# A minibinder against an IrrE N-terminal-like domain

A phenylalanine set between glutamines on a short strand was the most distinctive residue of this site, which also took in a neighbouring helix bearing arginines. The target was an IrrE N-terminal-like domain-containing protein from Gammaproteobacteria, possibly a single domain of it, and the binder was an 88-residue miniprotein.

Target sequence: MEMATFSALLSWAVLLSGYAEPQGPPELEYKPHTFFVSEACGGDECEAIGWYNDAHVVYLDERMRGDNRSDTRSLVVHELVHYLQHLSGKYDSLSCADQIAREREAYAIQRIYMAEAHGQPQFQQMRPPLCDADYEGVSGP

Starting binder: GYEYVFGFNVKNIDLSLEVEYDEDEDTYKLIAIYYFKNGKEELEEVGEVDDEDIEELVEFLSEQDPEEIASKTFEEIIALIKDFLESR

The two are predicted to dock like this:
């Protein structure tokens, strides 16, 4: 993904979310699929291809290198919302309710982005993070 | 039970239906409706509604005129949903 495109997607995320504009974008790094399985999905098979971590990095699956499709752009918007959420401190709690709300907000903005930027309204069914006592961490999409 | 979110948008409004799946009864229960417009989220807690009502509600909302839905306030959207559920 070109850095100009990444910066434009951050501008969309700021516009649609109402969060404060950051001083700059997070880092963008490409990783193999096995990285997402281990880091975002807890070792189980999953279809995650994007992830924001609290180190100000958006990870994108290396198979998406050079992918310019609206679906890939919307995924990056979703992760950039997590960056803005992190900077805001709104969801700093590790509570189950906050983790569910964090994801609900990011998905809502992703859907609005697809409708506004691409004229592609979305219907999504998604499962929020489980509040499992064995694992208190959060794995993003 | 599992929790699910059924998310959809109508123009510049996004609705999220927070639903709990009860495996033992093989049913869905509508927990909350979240409304997103202009960077703001509002919440209405609804309580238990049968799963066939949820499917019919989603279809009903998707059939509404997008311009009319976009012009409604949160309270008007909630009233529309509650009126639909009560009319069943």
């Amino acid at each position: 993904m070109e850095m100009a495109t990444f910066s434009a997607l951050l501008s969309w995320a700021v516009l649609l979310s109402g969060y404060a504009e950051p001083q700059g974008p997070p880092e963008l790094e490409y990783k193999p699929h096995t990285f997402f399985v281990s880091e975002a999905c807890g070792g189980d098979e999953c279809e995650a291809i994007g992830w924001y971590n609290d180190a100000h990095v958006v990870y994108l699956d290396e198979r998406m290198r050079g992918d310019n499709r609206s679906d890939t752009r919307s995924l990056v918007v979703h992760e950039l919302v997590h960056y803005l959420q992190h900077l805001s401190g709104k969801y700093d709690s590790l509570s189950c309710a906050d983790q569910i709300a964090r994801e609900r907000e990011a998905y809502a903005i992703q859907r609005i982005y697809m409708a506004e930027a691409h004229g592609q309204p979305q219907f999504q069914q998604m499962r929020p993070p489980l509040c499992d006592a064995d694992y208190e961490g959060v794995s993003g999409p | 039970g599992y929790e699910y979110v059924f998310g959809f948008n109508v123009k510049n409004i996004d609705l999220s239906l927070e639903v709990e799946y009860d495996e033992d009864e093989d049913t869905y229960k509508l927990i909350a409706i979240y409304y997103f417009k202009n960077g703001k989220e509002e919440l209405e807690e609804v309580g238990e509604v049968d799963d066939e009502d949820i499917e019919e509600l989603v279809e009903f909302l998707s059939e509404q005129d997008p311009e009319e839905i976009a012009s409604k306030t949160f309270e008007e959207i909630i009233a529309l949903i509650k009126d639909f559920l009560e009319s069943r």

All structures were predicted and all outcomes came from a computed interface score, with nothing confirmed by experiment.

In the starting model, the binder's first strand paired with the target strand through backbone hydrogen bonds, from binder Val5 to target Met126 and from binder Gly7 to target Gln124. The target's phenylalanine, Phe123, lay against binder Phe8 and Val58. On the target helix, Arg111 formed a salt bridge with binder Asp14, and Arg104 with binder Glu41. Each mutant was built on, and compared with, the best design up to that point, called the parent.

## The binder sheet and the target helix

The S16T mutant outperformed the starting design in silico. Like the serine, binder Thr16 on the second strand rested against target Arg104 and hydrogen-bonded to Arg111, while binder Val5 lost its packing with target Met126. These contacts did not explain the gain, though threonine's branched side chain favors strands and may have steadied the sheet. S16T was carried forward.

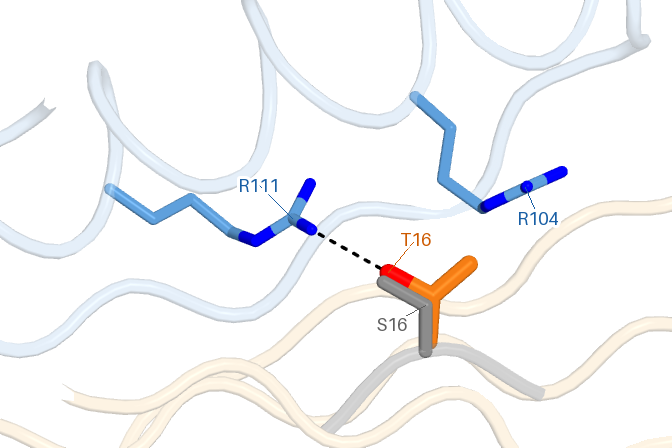
S16T near target Arg104 and Arg111, with the old side chain in gray, the new one in orange and target residues in blue. Dashes in these pictures mark polar contacts in a single prediction; the text follows the consensus of the predictions, so the two can differ.

With I13G, the modelled interface improved greatly. Binder Ile13, also on the second strand, had made no lasting contact, and the glycine only grazed target Ile112. The larger changes lay elsewhere: binder Glu18 and Ile33 came against target Arg104 and binder Tyr35 hydrogen-bonded to it, while binder Tyr34 and Phe36 left target Arg104 and Ala108, respectively. Removing a bulky side chain and freeing the backbone may have let the sheet settle differently on the helix. This mutant became the parent.

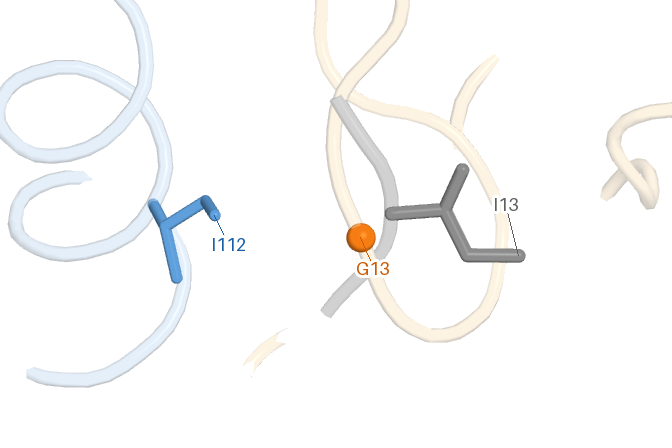
I13G beside target Ile112.

F6A/E41L/P66K was superior to the parent by the score. On the binder's first strand, Ala6 kept contact with target Phe123 but gave up Gln125. Leu41, on the fourth strand, made no steady contact, so the salt bridge to target Arg104 disappeared along with a possible repulsion from target Glu105. In the second helix, where proline had touched only target Phe123, Lys66 also reached Pro121 and Gln122. Binder Asn9, Val58 and Ser62 gained contacts with target Ala115, Gln125 and Phe123, respectively. Broader coverage of the target strand may have helped, but no substitution was tested alone. All three were kept.

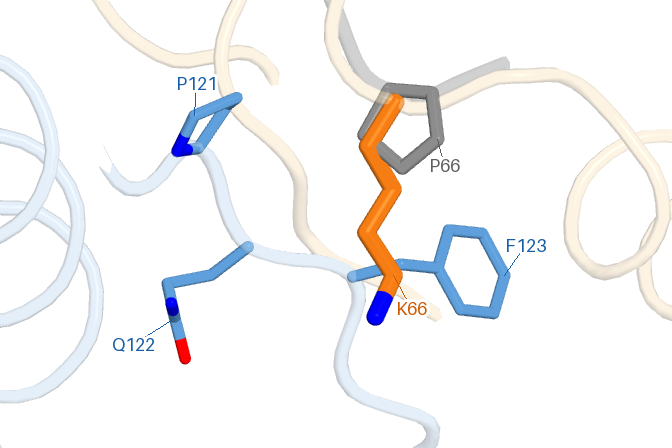
P66K with target Pro121, Gln122 and Phe123.

## The rim of the interface

E3L left the modelled interface essentially unchanged. Binder Glu3 had brushed target Arg127 and Pro128, and the leucine settled against Pro128. This nonpolar contact apparently added little, and the parent was retained.

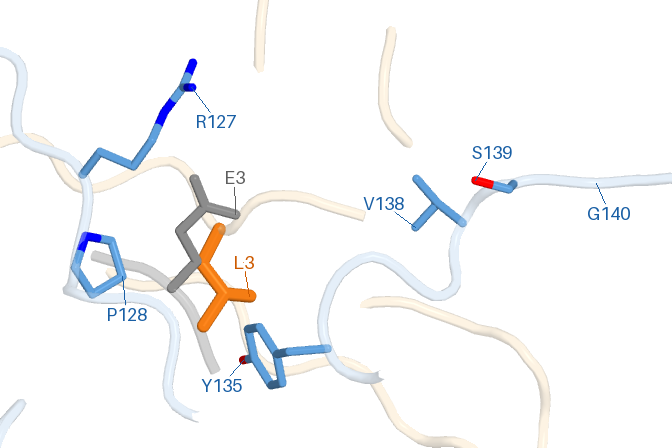
E3L with target Arg127, Pro128 and Tyr135 among the residues shown.

D51E scored level with the parent and was not adopted. Neither acid at this position in the binder's first helix held on to the target, and a new contact between binder Tyr2 and target Ala97 brought no evident benefit.

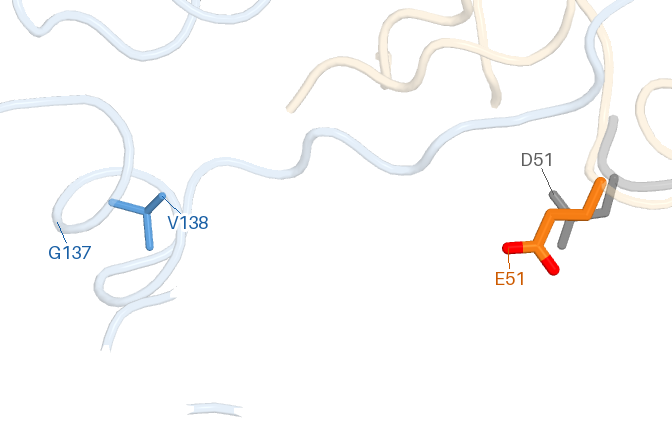
D51E with target Gly137 and Val138.

## The paired strands and their flanks

Under E3Y/N9R/N38G, the modelled interface deteriorated sharply. Binder Asn9 had hydrogen-bonded to the backbone of target Arg111 and Gln122 while nestling against Arg111, Ala115 and Pro121; the arginine lay only against target Ile112. Binder Tyr3 gained packing and a hydrogen bond with target Arg127, and Gly38 stayed in marginal contact with target Ser17 and Gly18. Binder Thr16 lost its packing with target Arg104, Tyr35 its hydrogen bond to that arginine, and Gly39 its backbone bond to target Leu16. Losing the asparagine's links was a plausible cause, although this mutant could not separate the substitutions. It was discarded.

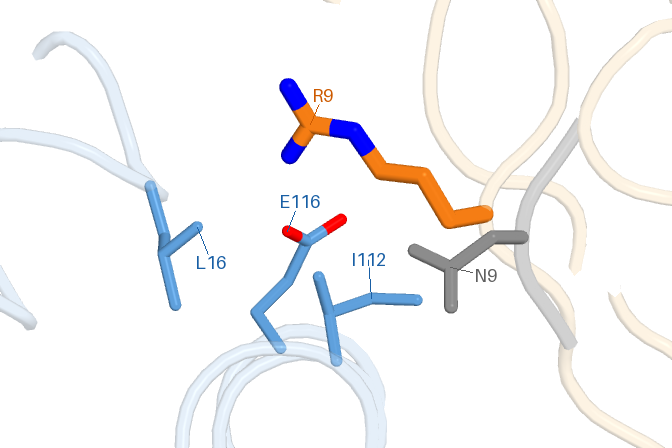
N9R with target Leu16, Ile112 and Glu116, the old binder laid onto the new pose.

G13D/D51N/S62E underperformed the parent in silico and was dropped. The substituted binder positions behaved much as before: Asp13 grazed target Ile112, Asn51 had no steady partner, and Glu62 lay against target Phe123. However, binder Tyr35 moved from target Arg104 to Ile109 and Ile112, and binder Asn9 lost target Ala115. Reduced flexibility at position 13, or new charges beside nonpolar target residues, might have been responsible, but neither was isolated.

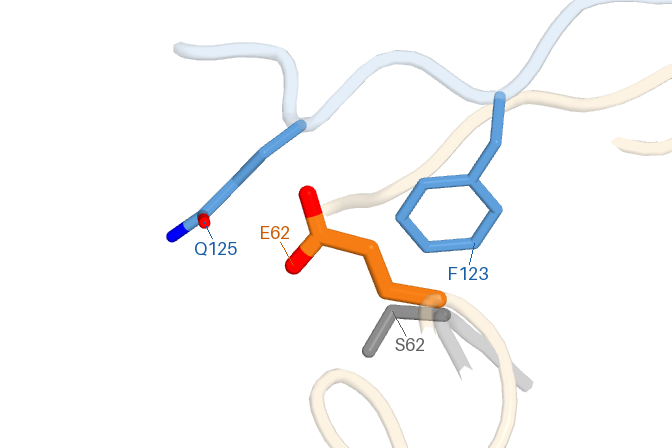
S62E beside target Phe123 and Gln125.

Y4F made no appreciable difference to the score. Binder Tyr4 had only skimmed target Met126, Arg127 and Pro128, and the phenylalanine skimmed Met126 alone. The hydroxyl therefore seemed dispensable, though the parent kept its tyrosine.

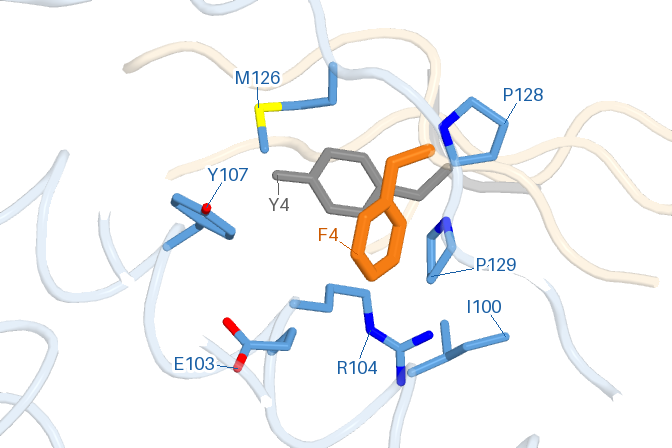
Y4F amid target residues including Ile100, Arg104, Met126 and Pro128.

The V5L mutant matched the parent in silico and was set aside. Binder Leu5 preserved the backbone hydrogen bond to target Met126, an interaction that either aliphatic residue could be expected to support.

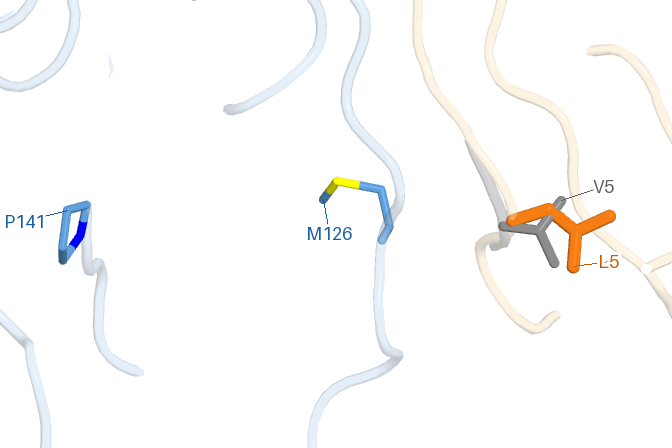
V5L with target Met126 and Pro141.

After I54M, the modelled interface was about as good as before. Neither side chain engaged the target from this spot in the binder's first helix, and binder Tyr2 parted from target Ile100 at no apparent cost. The isoleucine stayed.

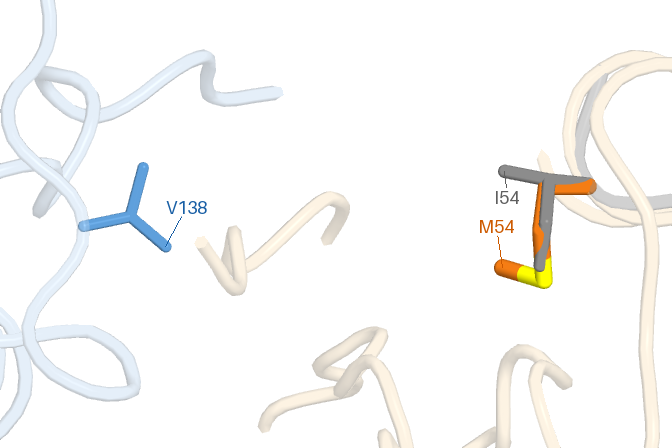
I54M with target Val138.

G7P was far inferior by the score. Binder Pro7 kept a backbone hydrogen bond to target Gln124 and added packing with Arg111, Gln124 and Met126, while binder Tyr4 gained hydrogen bonds to the backbone of target Ile100 and Arg104. Yet the backbone bond from binder Val5 to target Met126 broke, and binder Lys66 left target Pro121 and Gln122. Proline has no amide hydrogen and constrains the backbone, so it probably distorted the strand pairing beyond what the new contacts could repay. Gly7 was retained.

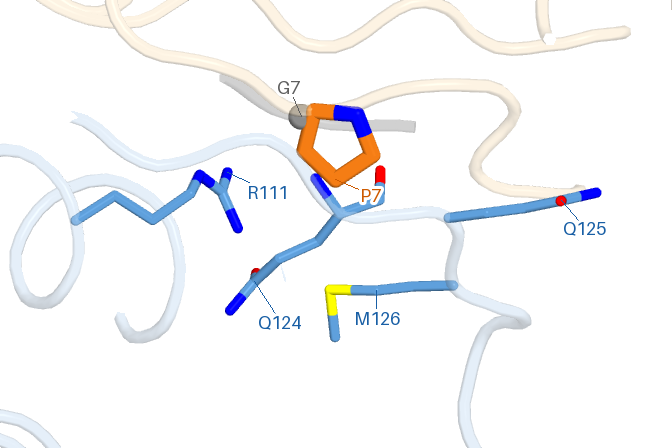
G7P against target Arg111, Gln124, Gln125 and Met126.

## Around target Arg104 and Met126

E3D/E18Y/D51L performed on a par with the parent in silico. Binder Asp3 met target Ile100 and Pro129, Tyr18 kept the packing with target Arg104 without the glutamate's salt bridge, and Leu51 remained out of steady contact. Binder Tyr4 gained a hydrogen bond to target Arg111, whereas Tyr2 left target Ile100, and target Arg104 lost its packing with Thr16 and its hydrogen bond with Tyr35. Either the polar links to Arg104 mattered little or the gains offset them. None of the substitutions was kept.

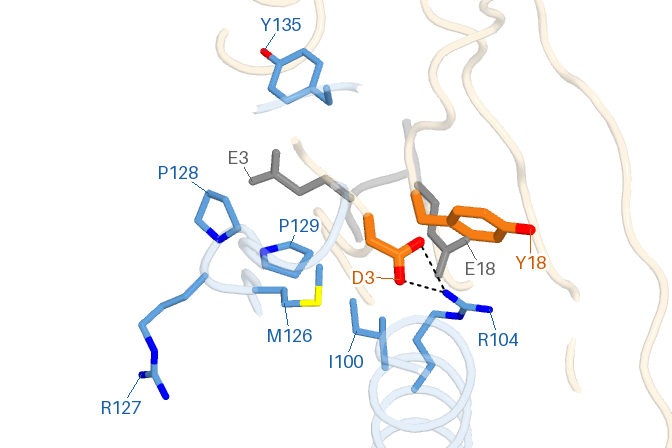
E3D and E18Y with target residues including Ile100, Arg104, Arg127, Pro128 and Pro129.

With Y4E/Y35V/S62N, the score held steady and the parent stood. Binder Glu4 rested on target Met126, Asn62 stayed on target Phe123, and Tyr2 lost target Ile100. Binder Tyr35 had spanned target Arg104, Glu105 and Ala108 and hydrogen-bonded to the arginine, while the smaller valine reached only Ala108. That hydrogen bond appeared inessential, at least in this combination.

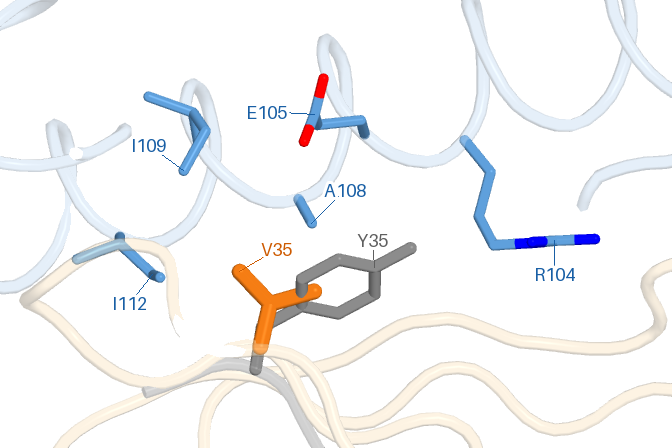
Y35V facing target Arg104, Glu105, Ala108, Ile109 and Ile112.

Y4W was neither superior nor inferior by the score, and was not taken forward. Despite its larger ring, binder Trp4 made the same glancing contacts with target Met126, Arg127 and Pro128 as the tyrosine, suggesting that no snug pocket was within reach.

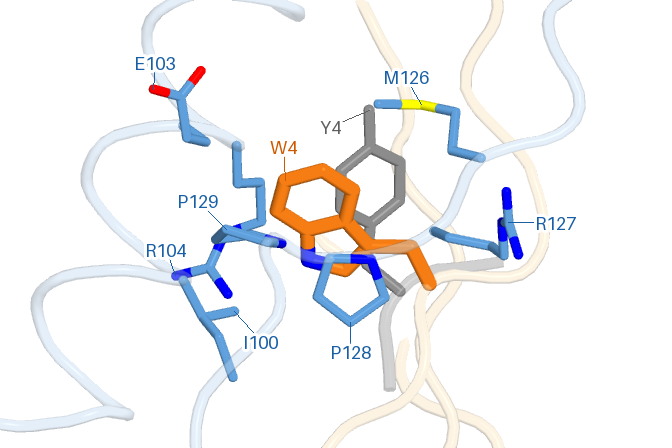
Y4W with target Ile100, Arg104, Met126, Arg127 and Pro128 among the residues drawn.

## Around target Pro121 and Phe123

On the N9L substitution, the modelled interface deteriorated severely. Binder Leu9 still lay against target Arg111, Ala115 and Pro121 and added Ile112, but the hydrogen bonds to the backbone of Arg111 and Gln122 vanished, including the main-chain pairing with Gln122. Binder Val58 gained target Phe123, and binder Ala70 lost target Pro121. Leucine is close to asparagine in size but lacks its side-chain amide, so this single substitution pointed to hydrogen bonding as the main contribution of position 9, consistent with the earlier mutant containing N9R. The parent kept Asn9.

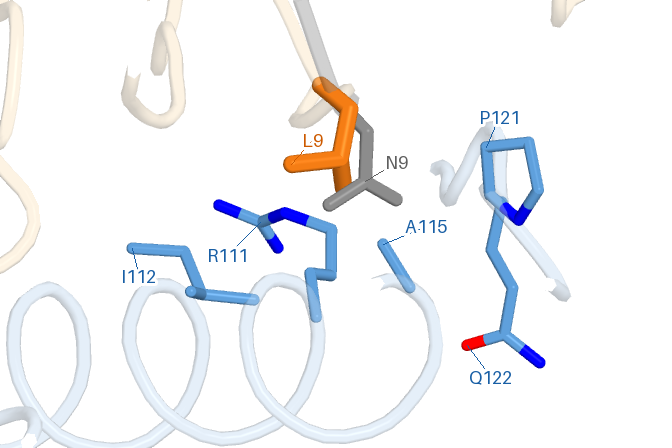
N9L among target Arg111, Ile112, Ala115, Pro121 and Gln122.

E67H came out even with the parent in silico and was left behind. Both side chains leaned on target Pro121 from the binder's second helix, so the contact did not seem to need a negative charge.

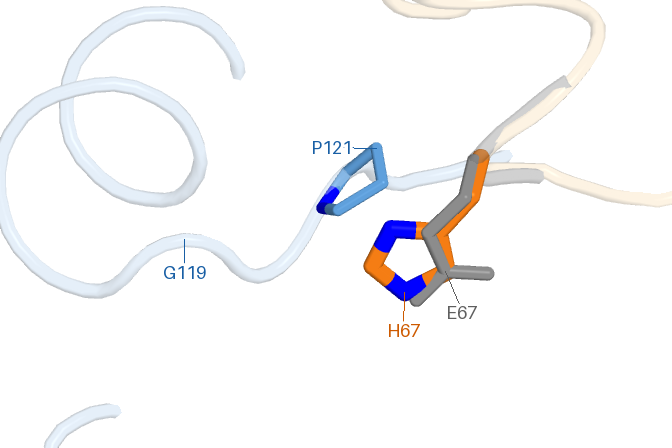
E67H near target Gly119 and Pro121.

V58I gave a modelled interface comparable to the parent's. Binder Ile58 lay against target Gln125 just as the valine had, with no visible return on the extra carbon, and the valine remained.

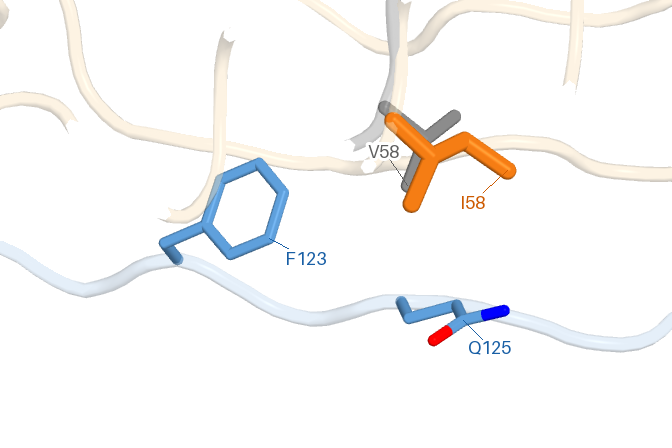
V58I beside target Phe123 and Gln125.

## The whole interface

The best design overall was F6A/I13G/S16T/E41L/P66K, which far outperformed the starting binder in silico and had a confidently predicted interface.

Final binder: GYEYVAGFNVKNGDLTLEVEYDEDEDTYKLIAIYYFKNGKLELEEVGEVDDEDIEELVEFLSEQDKEEIASKTFEEIIALIKDFLESR

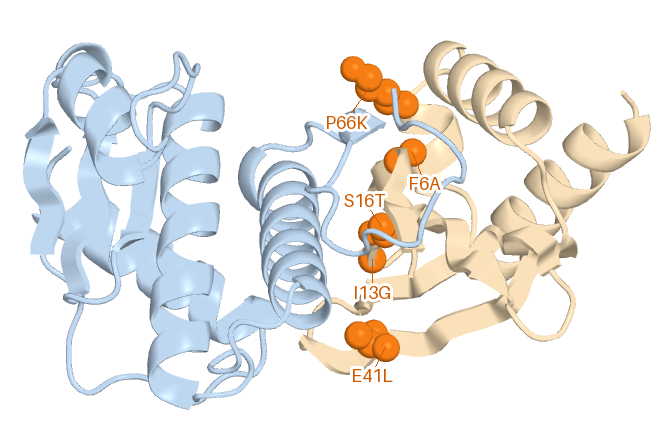
The final complex, with the target in pale blue, the binder in pale orange and side chains that differ from the start as orange spheres.

The predictions favored a binder strand paired with target Gln122 to Met126. This meant an intact backbone bond at binder position 5, where valine and leucine both served, glycine rather than proline at 7, and asparagine at 9 to link the backbones of the target's helix and strand. Around target Pro121 and Phe123, the favored model packed binder Ala6, Phe8, Leu61, Ser62, Lys66, Glu67 and Ala70, although the small residue at 6 and the long one at 66 were supported only jointly with E41L.

Against the target helix, the predictions favored glycine at binder position 13 and threonine at 16. Binder Asp14 and Lys37 formed salt bridges with target Arg111 and Glu116, respectively, but were never varied. Binder Glu18, Ile33 and Tyr35 surrounded target Arg104, with positions 18 and 35 tolerating replacement in combined mutants. The single substitutions tried at binder positions 3, 4, 51, 54, 58 and 67 brought no gain. The changes to avoid, by these predictions, were proline within the paired strand and loss of the hydrogen-bonding amide at position 9, and in neither case did added packing make up the loss.